Side-chain edits in a minibinder against a thioredoxin family protein

The target was a thioredoxin family protein from Cyanobacteriota.

Target sequence: MRQNRLILFSRAGCCLCEGLEARLRKLALEHLTPPLTLSVIDIDGADVTSEENARYSLEIPVLFIELKSPVRRFELPRVSPRLTEEGLLNWLKKNLQEKMERI

Starting minibinder, 90 residues: NNNSNYGYSDEDKIELMLSVFRRLIRKRKASKGKKAEKVIRKIKSTLKRARKIYSKKVLREFYRQFRKEIEKQKDKEVKNEFKKFRKAIQ

Predicted structure:
Amino acid sequence: MRQNRLILFSRAGCCLCEGLEARLRKLALEHLTPPLTLSVIDIDGADVTSEENARYSLEIPVLFIELKSPVRRFELPRVSPRLTEEGLLNWLKKNLQEKMERI
Amino acid sequence: NNNSNYGYSDEDKIELMLSVFRRLIRKRKASKGKKAEKVIRKIKSTLKRARKIYSKKVLREFYRQFRKEIEKQKDKEVKNEFKKFRKAIQ
Repeated sequence: MRQNRLILFSRAGCCLCEGLEARLRKLALEHLTPPLTLSVIDIDGADVTSEENARYSLEIPVLFIELKSPVRRFELPRVSPRLTEEGLLNWLKKNLQEKMERI
Repeated sequence: NNNSNYGYSDEDKIELMLSVFRRLIRKRKASKGKKAEKVIRKIKSTLKRARKIYSKKVLREFYRQFRKEIEKQKDKEVKNEFKKFRKAIQ
């Protein structure tokens, strides 16, 4: 499946991670341009390389946009924990637009 | 200016480090052979990363809170990595 993803590196028990995940799951990510599917990845799991774990395990939650055609992954700035759901969606739209303008 | 952890308080950073290293030490104890060697390398690289992104104030407070758990470890390689870390953050 060709699905563009919003990737969240997360860990169970990380309060900031769980709060951000809950807020992201409320957003209509499919209405973004391009549409995104949320993918929550355990930073300590098999889908994360040792290098990625070492780099990001002290910095979660971390968001990436992954585009599939062509395959590209962009690290996003750290999101403020104070954003409302509307603020978070607008922040995502802005960052997505910026990455699309550069390709 | 903050190195990399926007939005984290000093207390949050310390709690994150405690969680990460407790998990790695448990994984080291539960592993043998090549898996155990991989875990010790991950402890080493994670300590190196912590020194790069966190202030010495935060690192010293982390160590102060974690020292008792390190001193109880029987694993000499683990203790040695934290000994090196302690010296580097003095």

All structures and changes in binding described here were computed, and none was measured.

(1) R49→Y ranked lower than the starting design, which served as the first reference. In the binder's second helix, R49 had formed a salt bridge with target E59 and a hydrogen bond to the backbone of target R55, despite the nearby positive charge of that residue. The tyrosine variant could not be placed reliably on the target. Its contacts were therefore unknown, although a neutral ring could not have preserved the salt bridge.

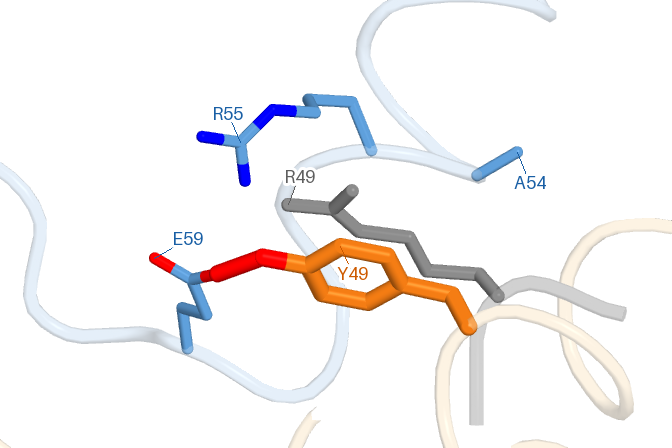
R49→Y, with the old side chain in gray, the new one in orange and target A54, R55 and E59 in blue. Dashes in these pictures mark polar contacts in a single prediction; only those that persist from model to model count as bonds in the text.

(2) S19→R + R23→N left predicted affinity about the same, and the reference was retained. In the first helix, R23 had packed against target D44 and formed a salt bridge with it, whereas asparagine hardly reached it. S19 had lacked a steady partner, and R19 only grazed target A12, G13 and C14. Binder K42 also came to rest against target S50 and N53, so new contacts may have offset the lost charge pair.

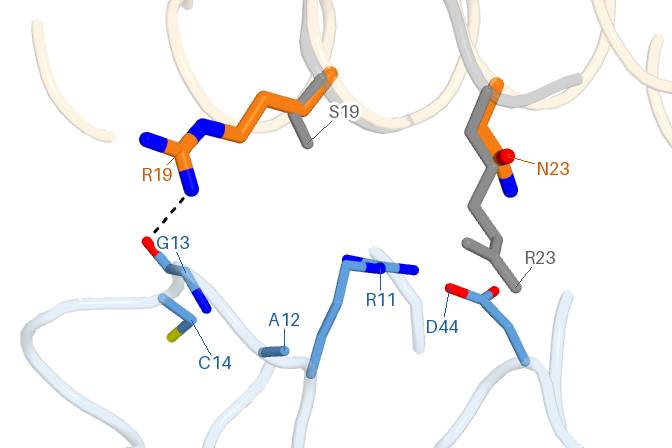
S19→R + R23→N beside target R11, A12, G13, C14 and D44.

(3) M17→S made no appreciable difference to the ranking and was not kept. Both side chains at this first-helix position made only marginal contact with target L58, which suggested that the bulk of methionine contributed little to the interface.

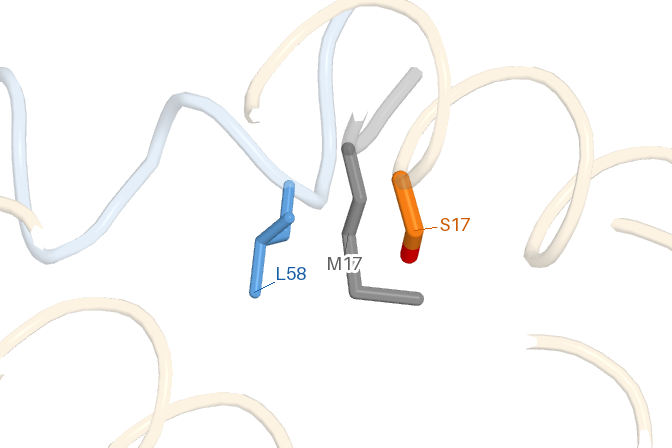
M17→S shown with target L58.

(4) L16→I ranked level with the reference, which stayed in place. The binder's leucine, in the first helix, had packed against target L58. Isoleucine kept that contact and also reached the target's own L16, while binder D12 gained a salt bridge with target R82. The site evidently tolerated a differently branched side chain of the same size, but the added contacts brought no predicted gain.

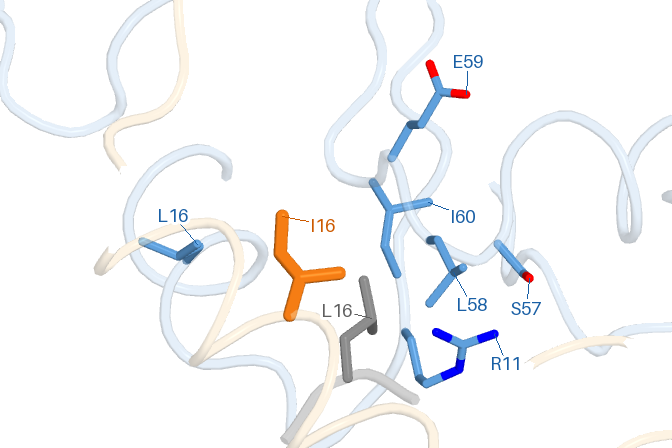
Binder L16→I among target R11, L16, S57, L58, E59 and I60.

(5) N5→M + L16→W was strongly disfavored by the calculation. N5, in the binder's N-terminal loop, had made no lasting contact, whereas binder L16 had rested on target L58. No trustworthy model of the complex emerged for the variant. Crowding by the large indole ring was a plausible cause, though the effects of the two edits were not separated.

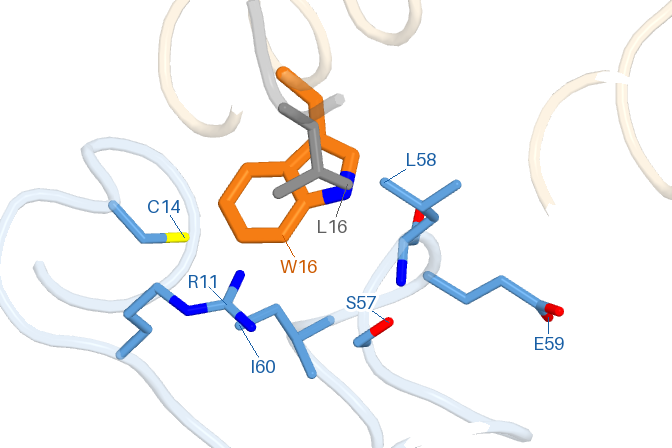
Binder L16→W with target R11, C14, S57, L58, E59 and I60.

(6) L16→I + Y54→F gave a predicted gain and became the reference. Position 16 packed against target L58 both before and after. In the loop following the second helix, Y54 had made a hydrogen bond to the backbone of target L58, and phenylalanine, lacking the hydroxyl, packed against that leucine instead. Because L16→I alone had been neutral, the gain probably came from this nonpolar contact of F54, whether independently or together with the isoleucine.

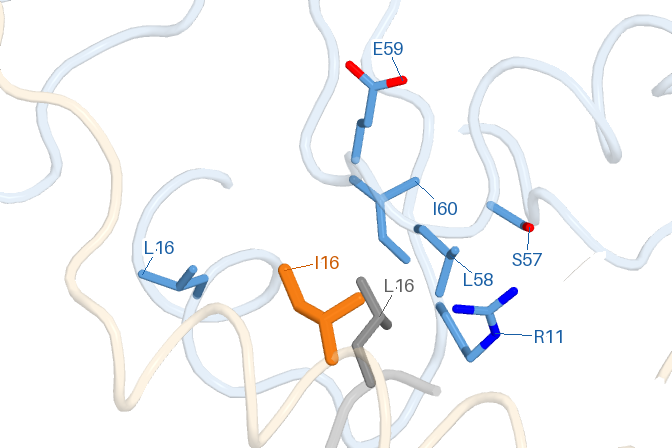
Binder L16→I viewed against target R11, L16, S57, L58, E59 and I60.

(7) With Y6→L + I16→D, predicted affinity fell sharply. Y6 in the N-terminal loop had merely brushed target V79 and S80, while I16 had lain against target L58. The variant's position on the target was too uncertain to assign contacts. Burying a carboxylate beside a leucine is generally costly, which made aspartate the likelier cause without excluding a contribution from the loop edit.

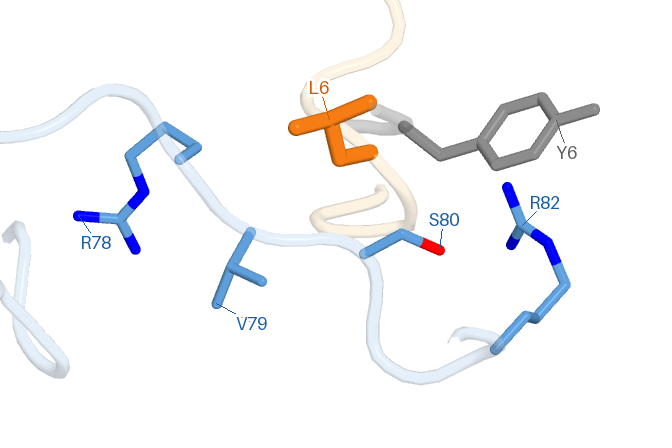
Y6→L near target R78, V79, S80 and R82.

(8) Y6→F + R49→H produced a predicted loss. F6 packed against target V79, which tyrosine had only skimmed. H49 preserved the arginine's contact with target L58 but not its salt bridge with target E59, and binder I53 also lost its packing on E59. As in variant 1, the result was consistent with a need for a long, positive side chain at position 49, even with target R55 close by.

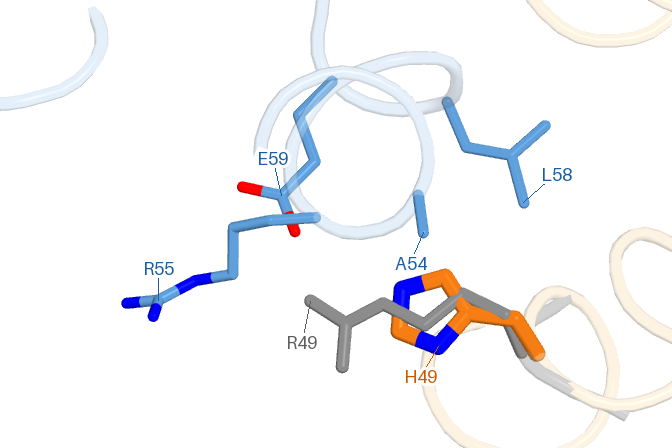
R49→H alongside target A54, R55, L58 and E59.

(9) Y6→P + K76→E was neither favored nor disfavored, and the reference stood. Proline exchanged the tyrosine's faint contact with target V79 and S80 for an equally faint one with target R78. Position 76, in the fourth helix, had no steady partner on the target with either charge. Both sites appeared peripheral to the interface.

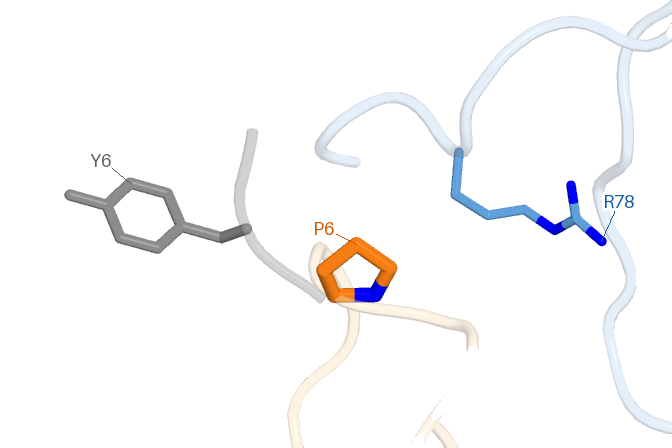
Y6→P near target R78, with the old binder laid onto the new pose.

(10) I16→F + T46→W ranked far lower. I16 in the first helix and T46 in the second had both packed against target L58, and with aromatic rings at both positions the calculation found no dependable binding arrangement. The space around that leucine was probably overfilled, although either ring, or the pair, could have been responsible.

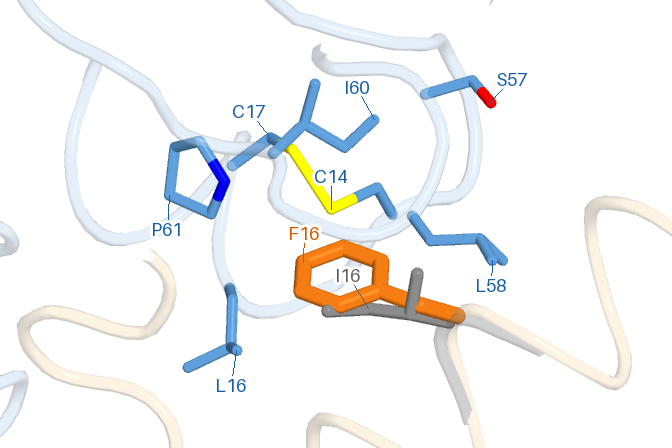
I16→F with target C14, L16, C17, S57, L58, I60 and P61, the variant laid onto the earlier design's pose.

(11) V20→A brought a large predicted gain and was carried forward as the new reference. Valine in the first helix had packed against target L58, whereas alanine made only light contact with target L58 and R11. Binder I53 lost its packing on L58, but I16 now reached target I60, and R23 gained a salt bridge with target D42. Removing two methyl groups may have let the helix settle more favorably, so that a small residue served the interface by making room for its neighbors.

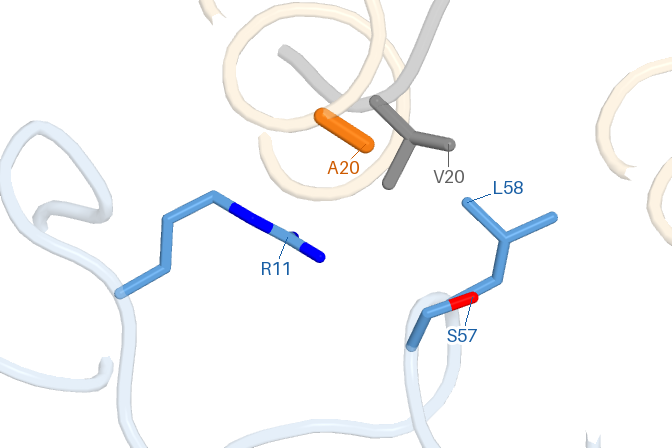
V20→A next to target R11, S57 and L58.

(12) G7→W + I16→Y led to a large predicted loss. G7 in the N-terminal loop had just touched target P81, and I16 had sat among the nonpolar target residues L16, L58 and I60. The variant yielded no reliable complex. A large ring with a polar tip probably suited that patch poorly, but replacing a flexible glycine with tryptophan could also have disturbed the loop.

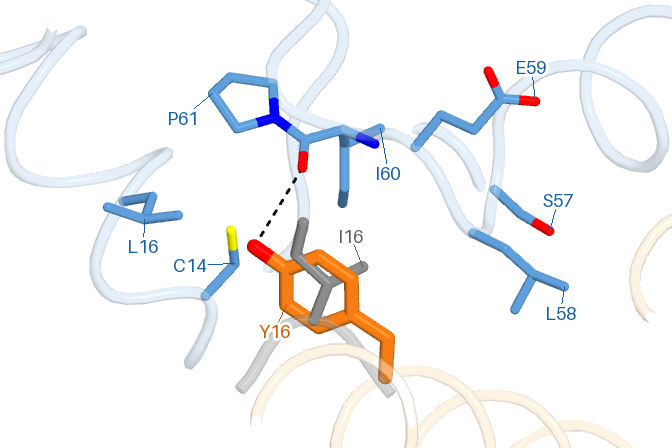
I16→Y among target C14, L16, S57, L58, E59, I60 and P61.

(13) S4→N + F54→Y was disfavored by the calculation. Loop position 4 had no steady target contact in either form. Position 54 returned from packing against target L58 to hydrogen bonding with its backbone. In addition, binder R49 lost a hydrogen bond to the backbone of target R55, and I53 lost contact with target E59. Read with variant 6, this supported a preference for a nonpolar ring at position 54.

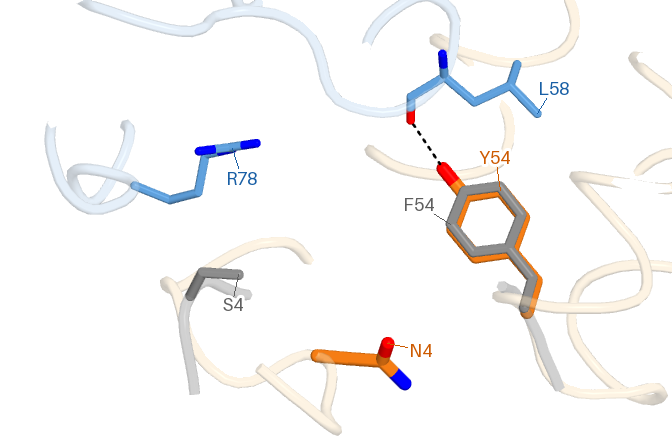
S4→N + F54→Y shown with target L58 and R78.

(14) For A20→V + T46→Y, predicted affinity fell steeply. Valine again packed against target L58, while Y46 traded the threonine's contact with L58 for hydrogen bonds to target N53 and S57 and packing on S57. The binder shifted, gaining a backbone hydrogen bond from G7 to target R78 and packing of R49 on target R55. However, I16 left target I60, and R23 lost both its salt bridge with target D42 and its packing on D44. Reversing variant 11 could plausibly explain much of the loss, leaving the tyrosine's share uncertain.

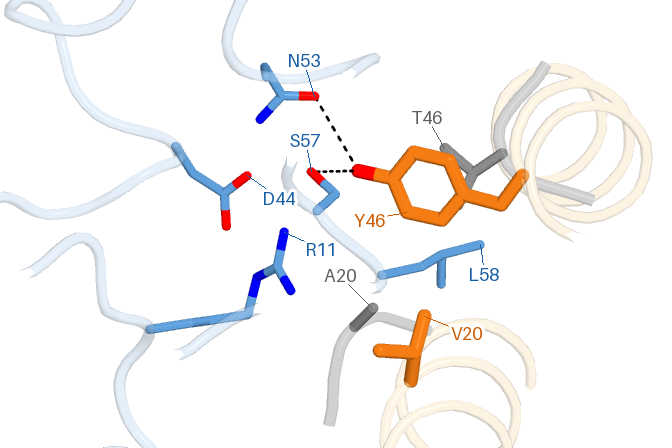
A20→V + T46→Y beside target R11, D44, N53, S57 and L58.

(15) S4→F + I16→L ranked lower than the reference. Position 4 again found no steady partner. Where I16 had contacted target L16, L58 and I60, leucine retained only I60, and binder R49 lost its hydrogen bond to the backbone of target R55. Leucine and isoleucine had ranked alike in variant 4, so any advantage of isoleucine may have depended on A20 or F54 being present. An effect of S4→F could not be ruled out.

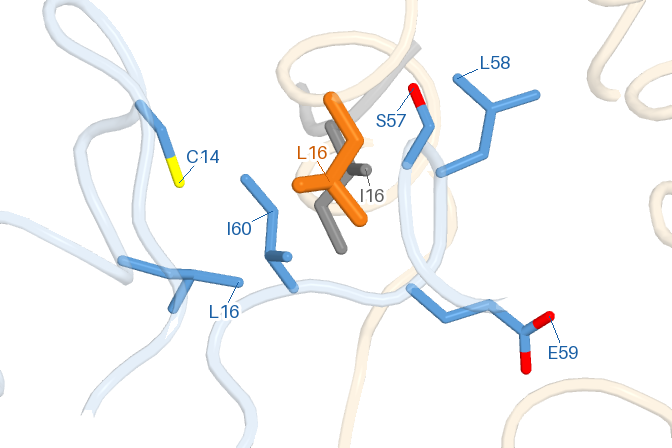
I16→L with target C14, L16, S57, L58, E59 and I60.

(16) D12→K + K27→R resulted in a predicted loss. Both edits lay in the first helix. K12 still packed against target L16 but gave up the aspartate's salt bridge with target R82. R27 packed against target D44 and hydrogen bonded to its backbone, where lysine had made only glancing contact. The charge reversal near R82 seemed to cost more than these contacts returned.

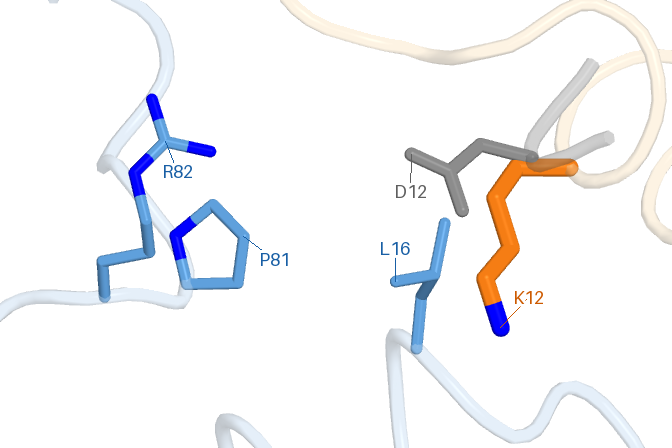
D12→K near target L16, P81 and R82.

(17) M17→I + T46→M left the ranking essentially unchanged, and neither edit was kept. Position 17 remained at the fringe of target L58, and M46 packed against that leucine as threonine had. A flexible, unbranched chain thus appeared to be tolerated at position 46, without evident benefit.

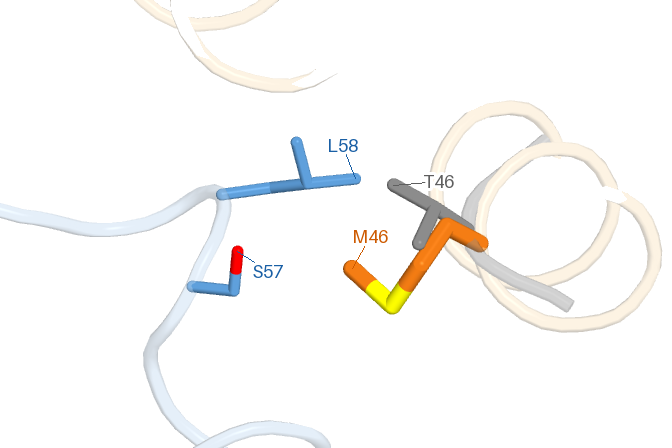
T46→M beside target S57 and L58.

(18) With Y6→P + Y8→R, predicted affinity rose, and the variant became the reference. Position 6 stayed in slight contact with target R78. Further along the same loop, Y8 had packed against R78 and hydrogen bonded to the backbone of target P61. R8 instead lay against target L16 and bonded to the backbone of target E59, I60 and P61, although binder I53 lost its packing on E59. A guanidinium group is well suited to donating hydrogen bonds to neighboring carbonyls. Since Y6→P had been part of the neutral variant 9, arginine was the likelier source of the gain, though it was not tested alone.

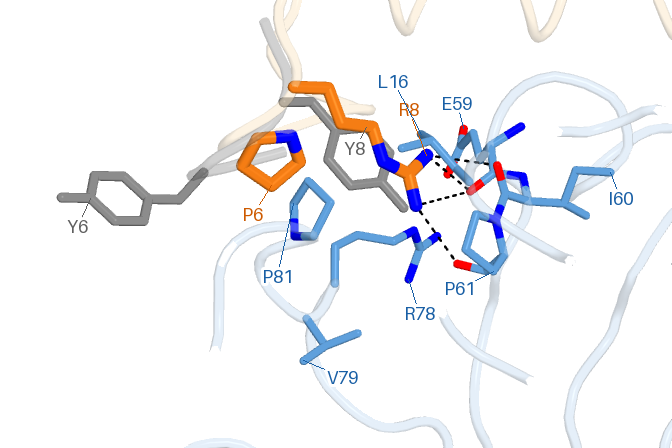
Y6→P + Y8→R with target L16, E59, I60, P61, R78, V79 and P81.

Variant 18 was the best design overall, differing from the start by Y6→P + Y8→R + L16→I + V20→A + Y54→F. It ranked far higher than the starting design, and its interface was predicted with confidence.

Final sequence: NNNSNPGRSDEDKIEIMLSAFRRLIRKRKASKGKKAEKVIRKIKSTLKRARKIFSKKVLREFYRQFRKEIEKQKDKEVKNEFKKFRKAIQ

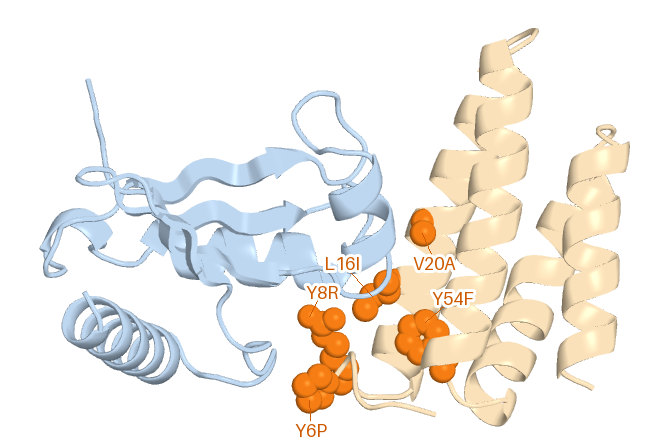
The whole final complex, with the target in pale blue, the binder in pale orange and the side chains that differ from the start as orange spheres.

Taken together, the predictions favored a binder that surrounded target L58 without crowding it. Binder I16, T46, R49 and F54 all packed against this leucine in the final model. Position 16 was best served by a medium-sized aliphatic side chain, and position 54 by phenylalanine over tyrosine, while position 46 accepted threonine or methionine. The clearest preference, shown by a single edit, was for alanine over valine at position 20.

Around this nonpolar center, the predictions favored charged side chains matched to their partners: D12 to target R82, R49 to target E59, and R8 to the target backbone from E59 to P61. R23 paired with target D42 and D44, although an early variant had lost this arginine without a net penalty. The remaining contacts joined binder E15 to target C14 and C15, S19 to target C14, K27 to the backbone of target D44, and K42 to target N53. Binder positions 6, 17 and 76 appeared permissive.

The calculation disfavored variants with an aromatic or acidic residue at position 16, a large ring at 46, a positive charge at 12, or tyrosine or histidine in place of R49. Most of these edits were made in pairs, so their individual costs remained inferences. The pattern nonetheless pointed to avoiding extra bulk around target L58 and preserving the salt bridges that flanked it.